Our target is a glutaredoxin family protein from sulfur-oxidizing symbionts, and our binder is a nanobody.

Target sequence: MVRLEFYYREGCHLCESMWHELGDYRSRNNLEFSCIDISRDESLETRYGDMVPVLAHGERVIGNYFLDPELLDAFLVNPD

Starting nanobody: EVQLVESGGGLVQAGGSLRLSCVASGITIDNKKMAWYRQPPGNERDWVATIARDRTAYADSVKGRFTVSRDNAKNTLYLQMNSLEPEDTATYYCWDNRRKIWGQGTLVTVSS

The predicted pose of the binder on its target:
């Protein structure tokens, strides 16, 4: 089970687009996504405020703004 | 004291062109996610275009006709609008995603 964080802000069109494009990944049994609204957490706004949407695993940013399936697939081969 | 000020709107005939400007103060727009929205008369604001780092995205209704860009030296966001149609009539706003700040808007009216 690989846990990914999706950091977003309400009213963010790129956030909505990336979440939609993640559809195939969201259906996989070996992946779990946590959707986190950064506007509710001052430290997350400081860290990711200019970067959303952010797809991450812990502190490792896999990608931001636009989904890059090649980068995500490469991460999923060796997530540790 | 972040401000966004749009300009360049006006009356234009269908098929014409306009370039809108959005001058930012209080922040540097370099590499930041910035967007254009528009609000047609009597309707909600609709997304038009986004520029983020070195990439752009457009609403389907404006692809191929509109181009978003920025000039970091002037701290200014642009929207080049070509092949304008009456349905493009709206007040156009620039948008700072992180600070949730709108400009005051600039009216574009496209007549047939």
């Amino acid at each position: 089970m690989v846990r990914l964080e999706f950091y977003y802000r309400e009213g963010c069109h790129l956030c909505e687009s990336m979440w939609h494009e993640l559809g195939d990944y969201r259906s996989r049994n070996n992946l779990e996504f946590s959707c986190i609204d950064i506007s509710r957490d001052e430290s997350l706004e400081t860290r990711y405020g200019d970067m959303v949407p952010v797809l991450a695993h812990g502190e490792r940013v896999i990608g931001n703004y636009f989904l890059d399936p090649e980068l995500l697939d490469a991460f999923l081969v060796n997530p540790d | 004291e972040v401000q966004l000020v749009e300009s360049g709107g006006g009356l234009v005939q269908a098929g014409g062109s306009l370039r809108l400007s959005c001058v930012a103060s209080g922040i540097t727009i370099d590499n930041k996610k910035m967007a254009w929205y528009r609000q047609p008369p009597g309707n909600e604001r609709d997304w038009v275009a986004t520029i983020a780092r070195d990439r752009t995205a457009y609403a389907d209704s404006v692809k191929g006709r509109f181009t978003v860009s920025r000039d970091n030296a002037k701290n200014t966001l642009y929207l080049q609008m070509n092949s304008l149609e009456p349905e493009d009539t709206a007040t156009y706003y620039c948008w700072d995603n992180r600070r949730k700040i709108w400009g005051q808007g600039t009216l574009v009216t496209v007549s047939s």

We number each chain sequentially, without an antibody numbering scheme. The site on the target consists of helical residues H13 and L14 and loop residues R9 to C12, G49, D50, V52 and Y65 to L67, so it offers both charged and nonpolar surfaces.

Every structure and binding outcome here is computed, and none has been measured. Each trial makes substitutions in the reference, meaning the best nanobody so far, and is judged against it.

## Trial 1: T28N/R53G/R98G/K100R

We change the binder by T28N/R53G/R98G/K100R, and the prediction is impaired binding. The variant cannot be placed reliably on the target. In the reference, R53 in CDR2 hydrogen-bonds to the target's N64 and rests on Y65, while R98 in CDR3 forms salt bridges with its E45 and D50. Glycines would give these up, but with T28 and K100 also changing, we cannot assign the blame.

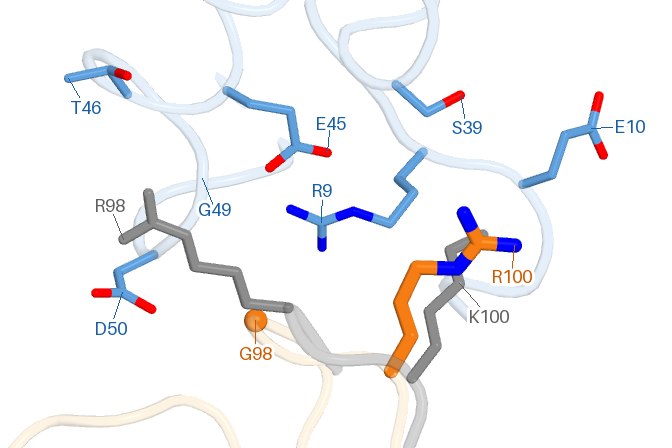
R98G and K100R, laid onto the earlier pose near the target's R9, E10, E45 and D50, with old side chains gray, new ones orange and target residues blue. Dashes in these pictures mark polar contacts in a single prediction; only those that persist from model to model count as bonds in the text.

## Trial 2: R98G

The R98G variant shows reduced predicted binding, again with an uncertain pose. Although the arginine sits near the target's positive R9, it pairs with E45 and D50 and lies against G49. The starting design appears to depend on that anchorage.

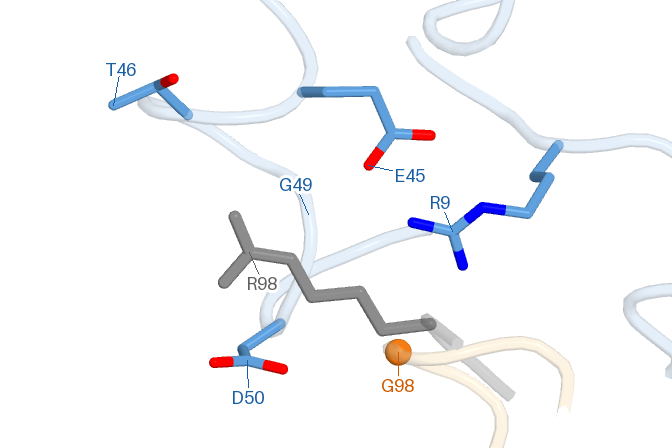
R98G, laid onto the earlier pose beside the target's R9, E45, G49 and D50.

## Trial 3: K33Y

We alter CDR1 by K33Y, and the modelled grip tightens. The lysine lies against the target's L14 and Y65 and hydrogen-bonds to the V52 backbone. Tyrosine keeps that packing, adds C12, and bonds instead to the backbone of H13 and L14.

A ring with a polar tip plausibly suits this nonpolar patch edged by backbone. The gain comes even though the binder loses K32's salt bridge to D50 and N97's hydrogen bond to R9. We carry Y33 forward.

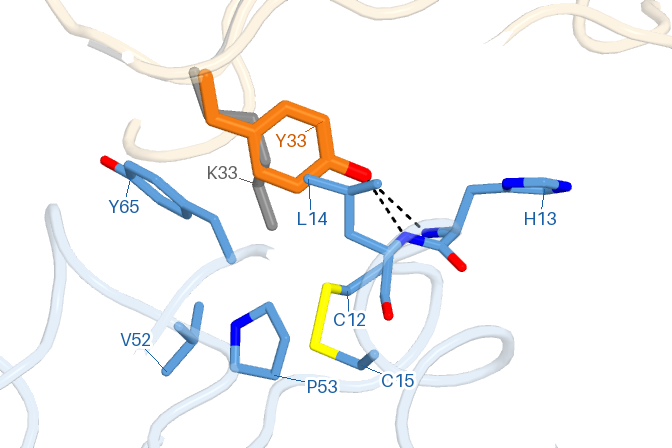
K33Y among the target's C12, H13, L14, V52 and Y65.

## Trial 4: Y33N/N97D/R98G/K100R

Versus the reference, Y33N/N97D/R98G/K100R is predicted to bind better. N33 still meets the target's L14 and Y65, without the tyrosine's hydrogen bonds. In CDR3, N97 only brushed the target, whereas D97 forms a salt bridge and a backbone hydrogen bond with R9 and sits against C12. R100 stays on R9 and gains a bond to the E10 backbone, and the binder's K32 pairs with D50 again.

Notice that R98G, harmful alone, is part of this gain. Perhaps attracting the target's R9, with less positive charge beside it, compensates for the lost salt bridges, though no substitution can take sole credit. The whole set enters the reference.

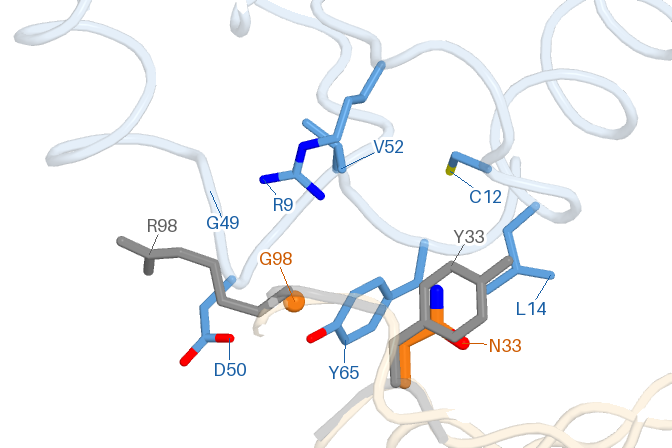
Y33N and R98G, with the target's R9, L14, G49, D50 and Y65.

## Trial 5: N33F/D97H

For N33F/D97H, predicted binding moves sharply downward. F33 touches the same target residues as asparagine, L14 and Y65. H97 hydrogen-bonds to the target's R9 and contacts C12 and V52, but the salt bridge is gone, as is the bond from the binder's R100 to the E10 backbone. Losing the negative charge is a likely cause, although the phenylalanine may contribute.

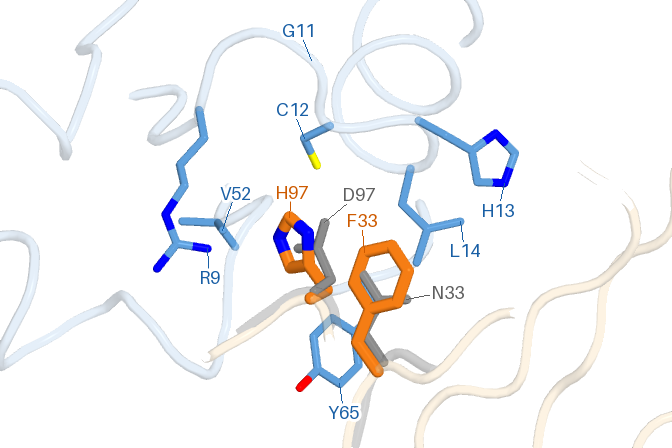
D97H and N33F, with the target's R9, C12, L14, V52 and Y65.

## Trial 6: T50I

We change CDR2 by T50I, and what follows is a large predicted impairment. T50 rests against the target's L14, so isoleucine might seem a natural partner, yet no dependable pose emerges. The extra bulk may not fit, or the hydroxyl may matter; the contacts do not tell us which.

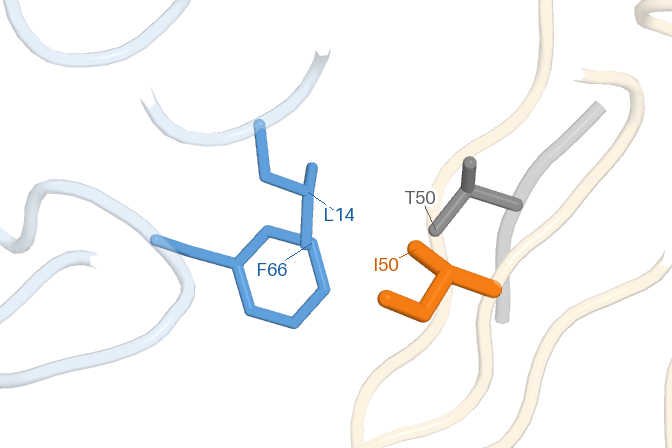
T50I near the target's L14 and F66.

## Trial 7: N31G/N33Q/R53G/A57R

The N31G/N33Q/R53G/A57R variant shows greatly reduced binding in the prediction. Position 31 grazes the target's Y65 before and after. Q33 adds a hydrogen bond to the V52 backbone, and R57 gains a salt bridge to E21 and packing against F66. Meanwhile G53 gives up the bonds to N64 and most contact with Y65. New contacts evidently do not guarantee a gain, and these do not reveal which substitution hurts.

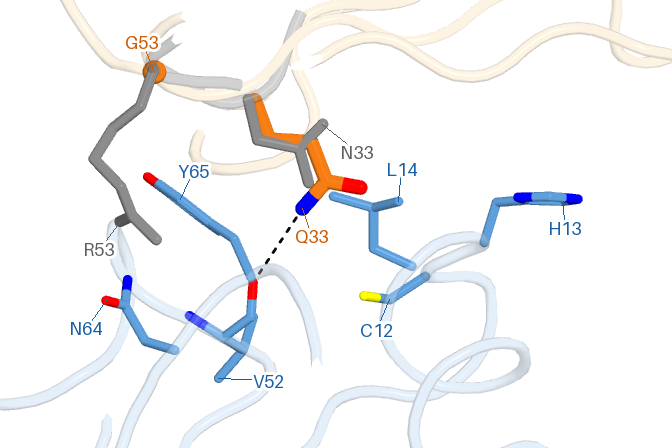
N33Q and R53G, with the target's L14, V52, N64 and Y65.

## Trial 8: N31L/R100D

We alter the binder by N31L/R100D, and its modelled grip loosens greatly, leaving the pose unresolved. N31 has only a glancing contact with the target's Y65, whereas R100 lies along R9 and bonds to the E10 backbone. Aspartate looks complementary to R9, but it is short and cannot donate that hydrogen bond. This may explain the loss, though N31L is not tested separately.

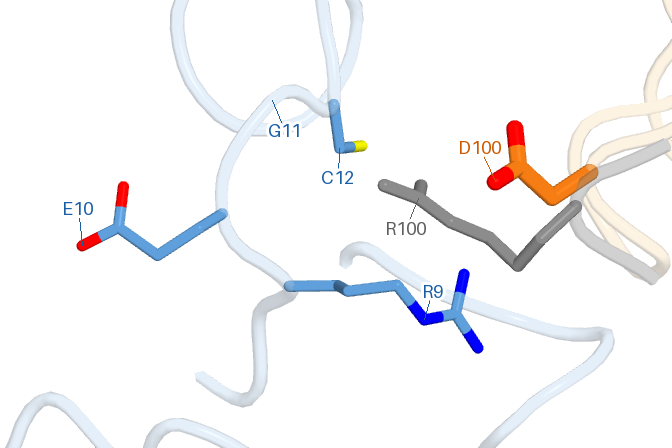
R100D beside the target's R9, E10, G11 and C12.

## Trial 9: T28D/R53G

Against the reference, T28D/R53G is expected to bind better. Position 28, in CDR1, makes no lasting contact as either residue. G53 drops the arginine's hydrogen bonds to the target's N64 and only skims Y65, and the binder's K32 loses its salt bridge to D50.

The contacts therefore do not explain the gain. A lower net charge or a change in loop shape might, and we cannot separate the substitutions. Both go into the reference.

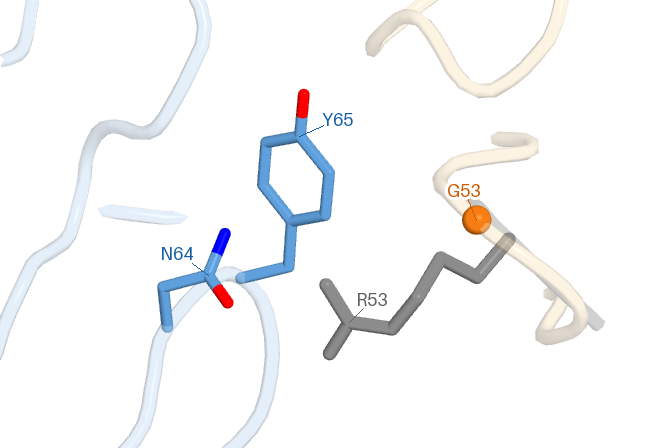
R53G next to the target's N64 and Y65.

## Trial 10: N31D/N33D/T56F/R100Y

With N31D/N33D/T56F/R100Y, computed binding falls steeply, and no convincing pose remains. N31 and T56 are marginal contacts in the reference, near the target's Y65 and F66. More suspect are the charge introduced at 33, beside the target's nonpolar L14, and the loss of the arginine that bonds to the E10 backbone, but neither is isolated.

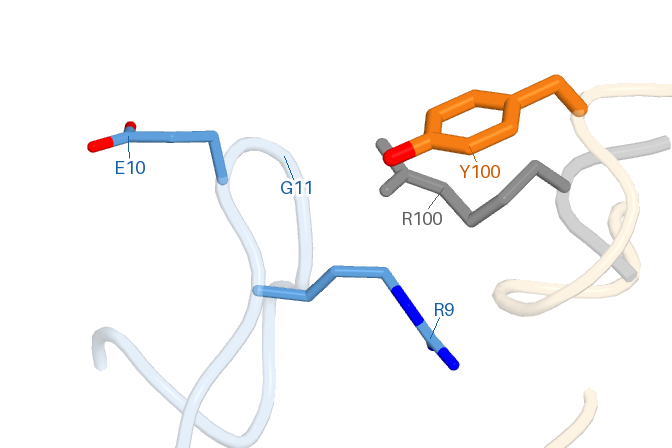
R100Y, laid onto the earlier pose by the target's R9, E10 and G11.

## Trial 11: N33Y

We change the binder by N33Y, and the prediction is impaired binding. Tyrosine again contacts the target's L14 and Y65 and bonds to the backbone of H13 and L14, but the binder's D97 loses contact with C12.

Tyrosine beat lysine in trial 3, yet it loses to asparagine here. One reading is that the ring competes for room with the altered CDR3 near the target's C12.

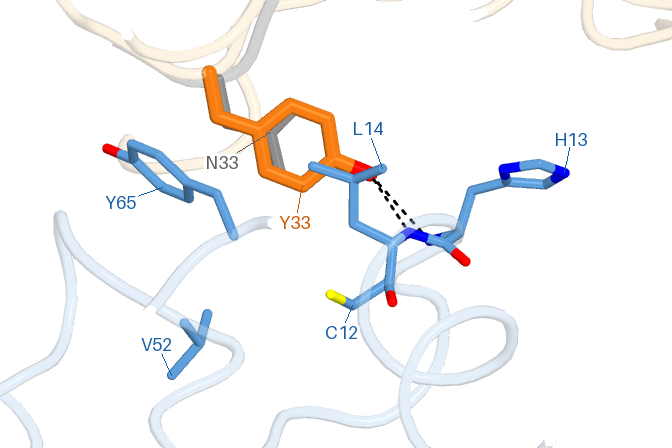
N33Y among the target's C12, H13, L14 and Y65.

## Trial 12: R100K

The R100K variant shows weaker predicted binding. Lysine keeps the charge and the packing against the target's R9, but misses the E10 backbone, and a new backbone hydrogen bond between the binder's N31 and Y65 does not make up for it. Lysine does reach E10 in the starting design, so arginine's longer, forked side chain may be what maintains that bond in this version of CDR3.

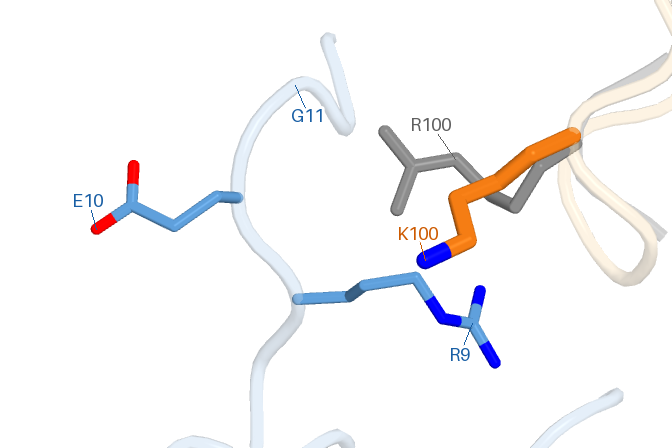
R100K beside the target's R9, E10 and G11.

## Trial 13: D28T/D30Y/G98R/R100E

We alter the binder by D28T/D30Y/G98R/R100E, and the predicted grip becomes far looser, with no trustworthy pose. Positions 28 and 30 have no regular target partners in the reference. Restoring R98, which once paired with the target's E45 and D50, is not enough here. Glutamate at 100 cannot donate a bond to the E10 backbone and may be repelled by that residue's acid, making it one candidate cause.

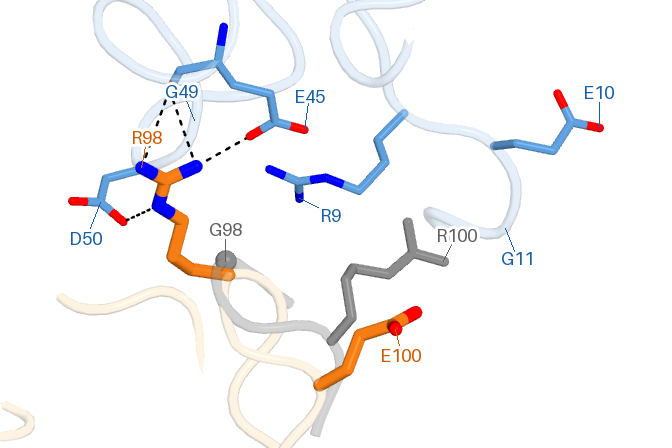
G98R and R100E, with the target's R9, E10, E45 and D50.

## Trial 14: N31G/N33Q/D54G/D97F

Versus the reference, N31G/N33Q/D54G/D97F binds far worse in the model, and its placement is uncertain. The binder's N31 and D54 have little or no target contact, while N33 sits against L14 and Y65. Phenylalanine at 97 cannot form the salt bridge to the target's R9, which echoes trial 5, although the other substitutions could share the blame.

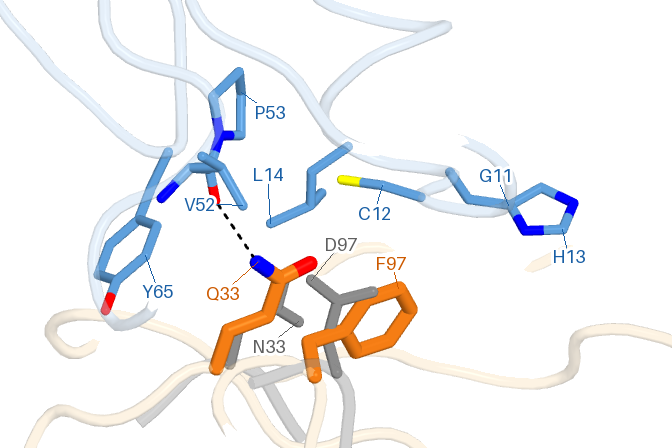
D97F and N33Q, with the target's C12, L14, V52 and Y65.

## Trial 15: R55F

For R55F, the predicted direction is strongly downward. R55, in CDR2, lies against the target's F66, and with phenylalanine the complex no longer settles into a clear pose. An arginine can lay its flat, charged end on an aromatic ring while staying exposed to water. That ability may be why a second ring is no substitute.

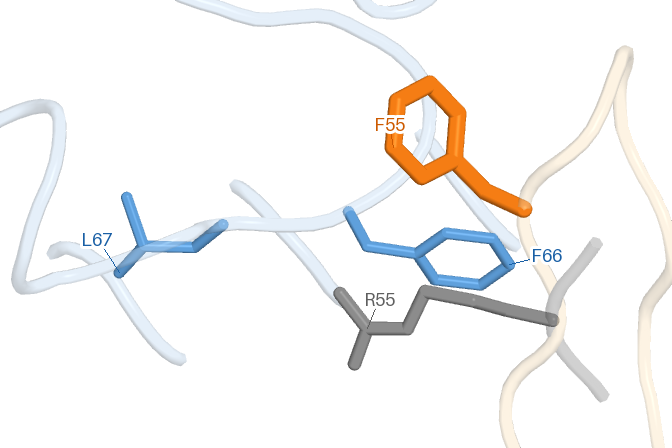
R55F near the target's F66 and L67.

## Trial 16: N33Q/G53R/G98Y/R99H

We change the binder by N33Q/G53R/G98Y/R99H, and a large impairment is predicted. Q33 reaches the target's V52 backbone, R53 recovers its contacts with N64 and Y65, and Y98 settles against G49 and D50.

However, H99 loses the arginine's salt bridge to D50, although the binder's K32 now forms one. D97 also loses its backbone bond to R9 and its contact with C12. A disturbed CDR3 plausibly outweighs the additions.

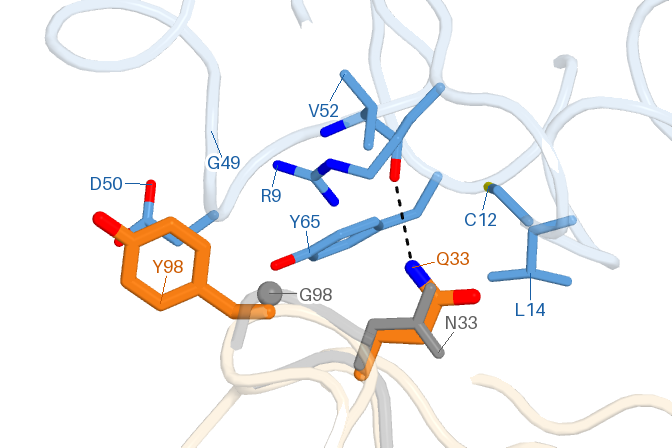
N33Q and G98Y, with the target's R9, L14, G49, D50 and V52.

## Trial 17: N33Q

The N33Q variant shows reduced computed binding. The longer amide keeps contact with the target's L14 and bonds to the V52 backbone, but comes off Y65, while the binder's N31 gains a backbone bond to Y65. The lost packing may matter. However, Q33 keeps it in trials 7 and 16, so the broader inference is simply that the shorter amide fits better.

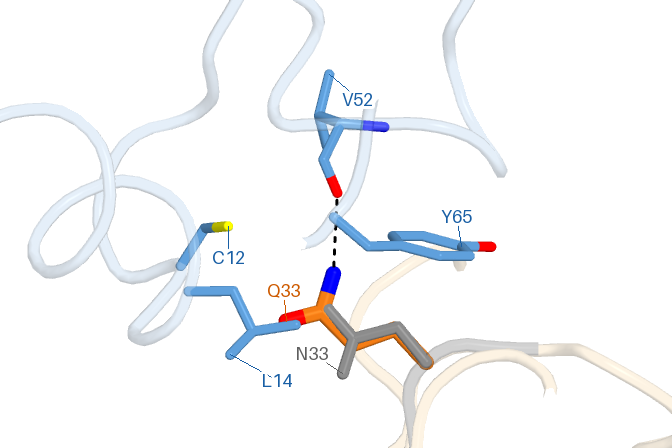
N33Q among the target's C12, L14, V52 and Y65.

## Trial 18: K32S/N33W/G53Y/R100D

We alter the binder by K32S/N33W/G53Y/R100D, and its expected grip weakens sharply, without a reliable pose. Serine shortens the side chain that touches the target's D50, large rings replace small residues near Y65, and aspartate removes the donor to the E10 backbone. Any of these could contribute.

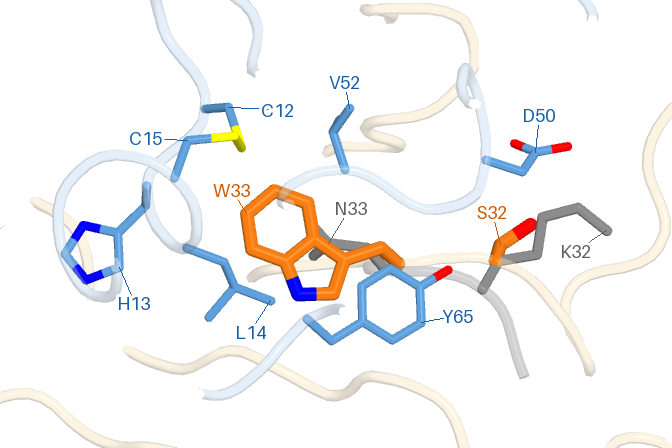
N33W and K32S, laid onto the earlier pose near the target's L14, D50, V52 and Y65.

## Trial 19: N31H/T50I/R55L/R100F

Compared with the reference, N31H/T50I/R55L/R100F is predicted to bind far worse, and its pose is undetermined. Beyond the light contact of N31, it replaces the binder's partners for the target's L14, F66, R9 and E10 with more hydrophobic residues. T50I is already damaging alone, so we learn little about the others.

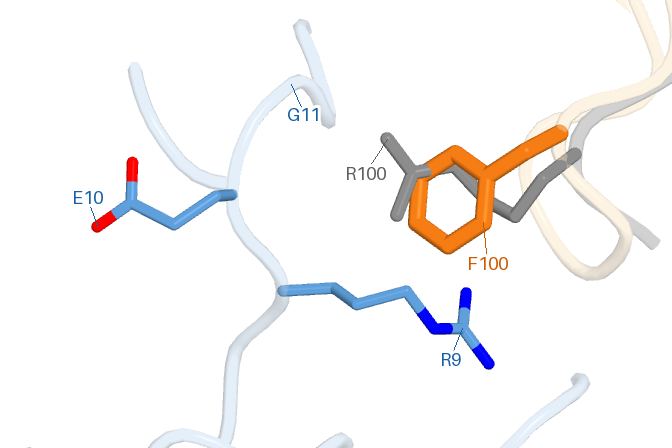
R100F, laid onto the earlier pose by the target's R9, E10 and G11.

The best design overall is the one from trial 9, which differs from the start by T28D/K33N/R53G/N97D/R98G/K100R. It is predicted to bind far better than the starting nanobody, and its interface is modelled with confidence.

Final nanobody: EVQLVESGGGLVQAGGSLRLSCVASGIDIDNKNMAWYRQPPGNERDWVATIAGDRTAYADSVKGRFTVSRDNAKNTLYLQMNSLEPEDTATYYCWDDGRRIWGQGTLVTVSS

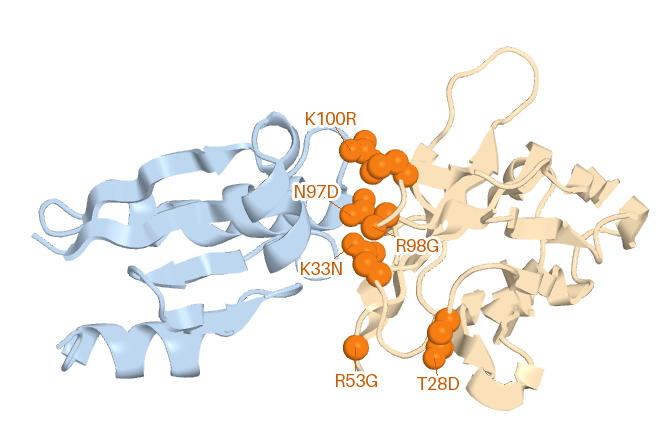
The final complex, with the target pale blue, the binder pale orange and side chains that differ from the start as orange spheres.

So what does this target want? At its charged loops, the predictions favor a CDR3 with aspartate at 97 to pair with the target's R9, arginine at 99 to pair with D50, and arginine at 100 to reach the E10 backbone. The preference at 100 is tested directly, against lysine, while those at 97 and 99 rest on combined substitutions. The binder's K32 adds contact with D50.

On the nonpolar side, they favor compact residues, with the binder's N33 against the target's L14 and Y65 and its T50 against L14. R55 should stay on the target's F66. The binder's A52 and framework W47, both left untested, cover the target's Y65 and F66 and its H13, respectively.

The predictions argue against a bulkier residue at binder position 50, phenylalanine at 55, and tyrosine or glutamine at 33 once this CDR3 is in place. Every variant that gives up D97, R99 or R100 also fares worse. Glycines at 53 and 98 are supported only in combination with other changes, and removing R98 alone from the starting design is unfavorable.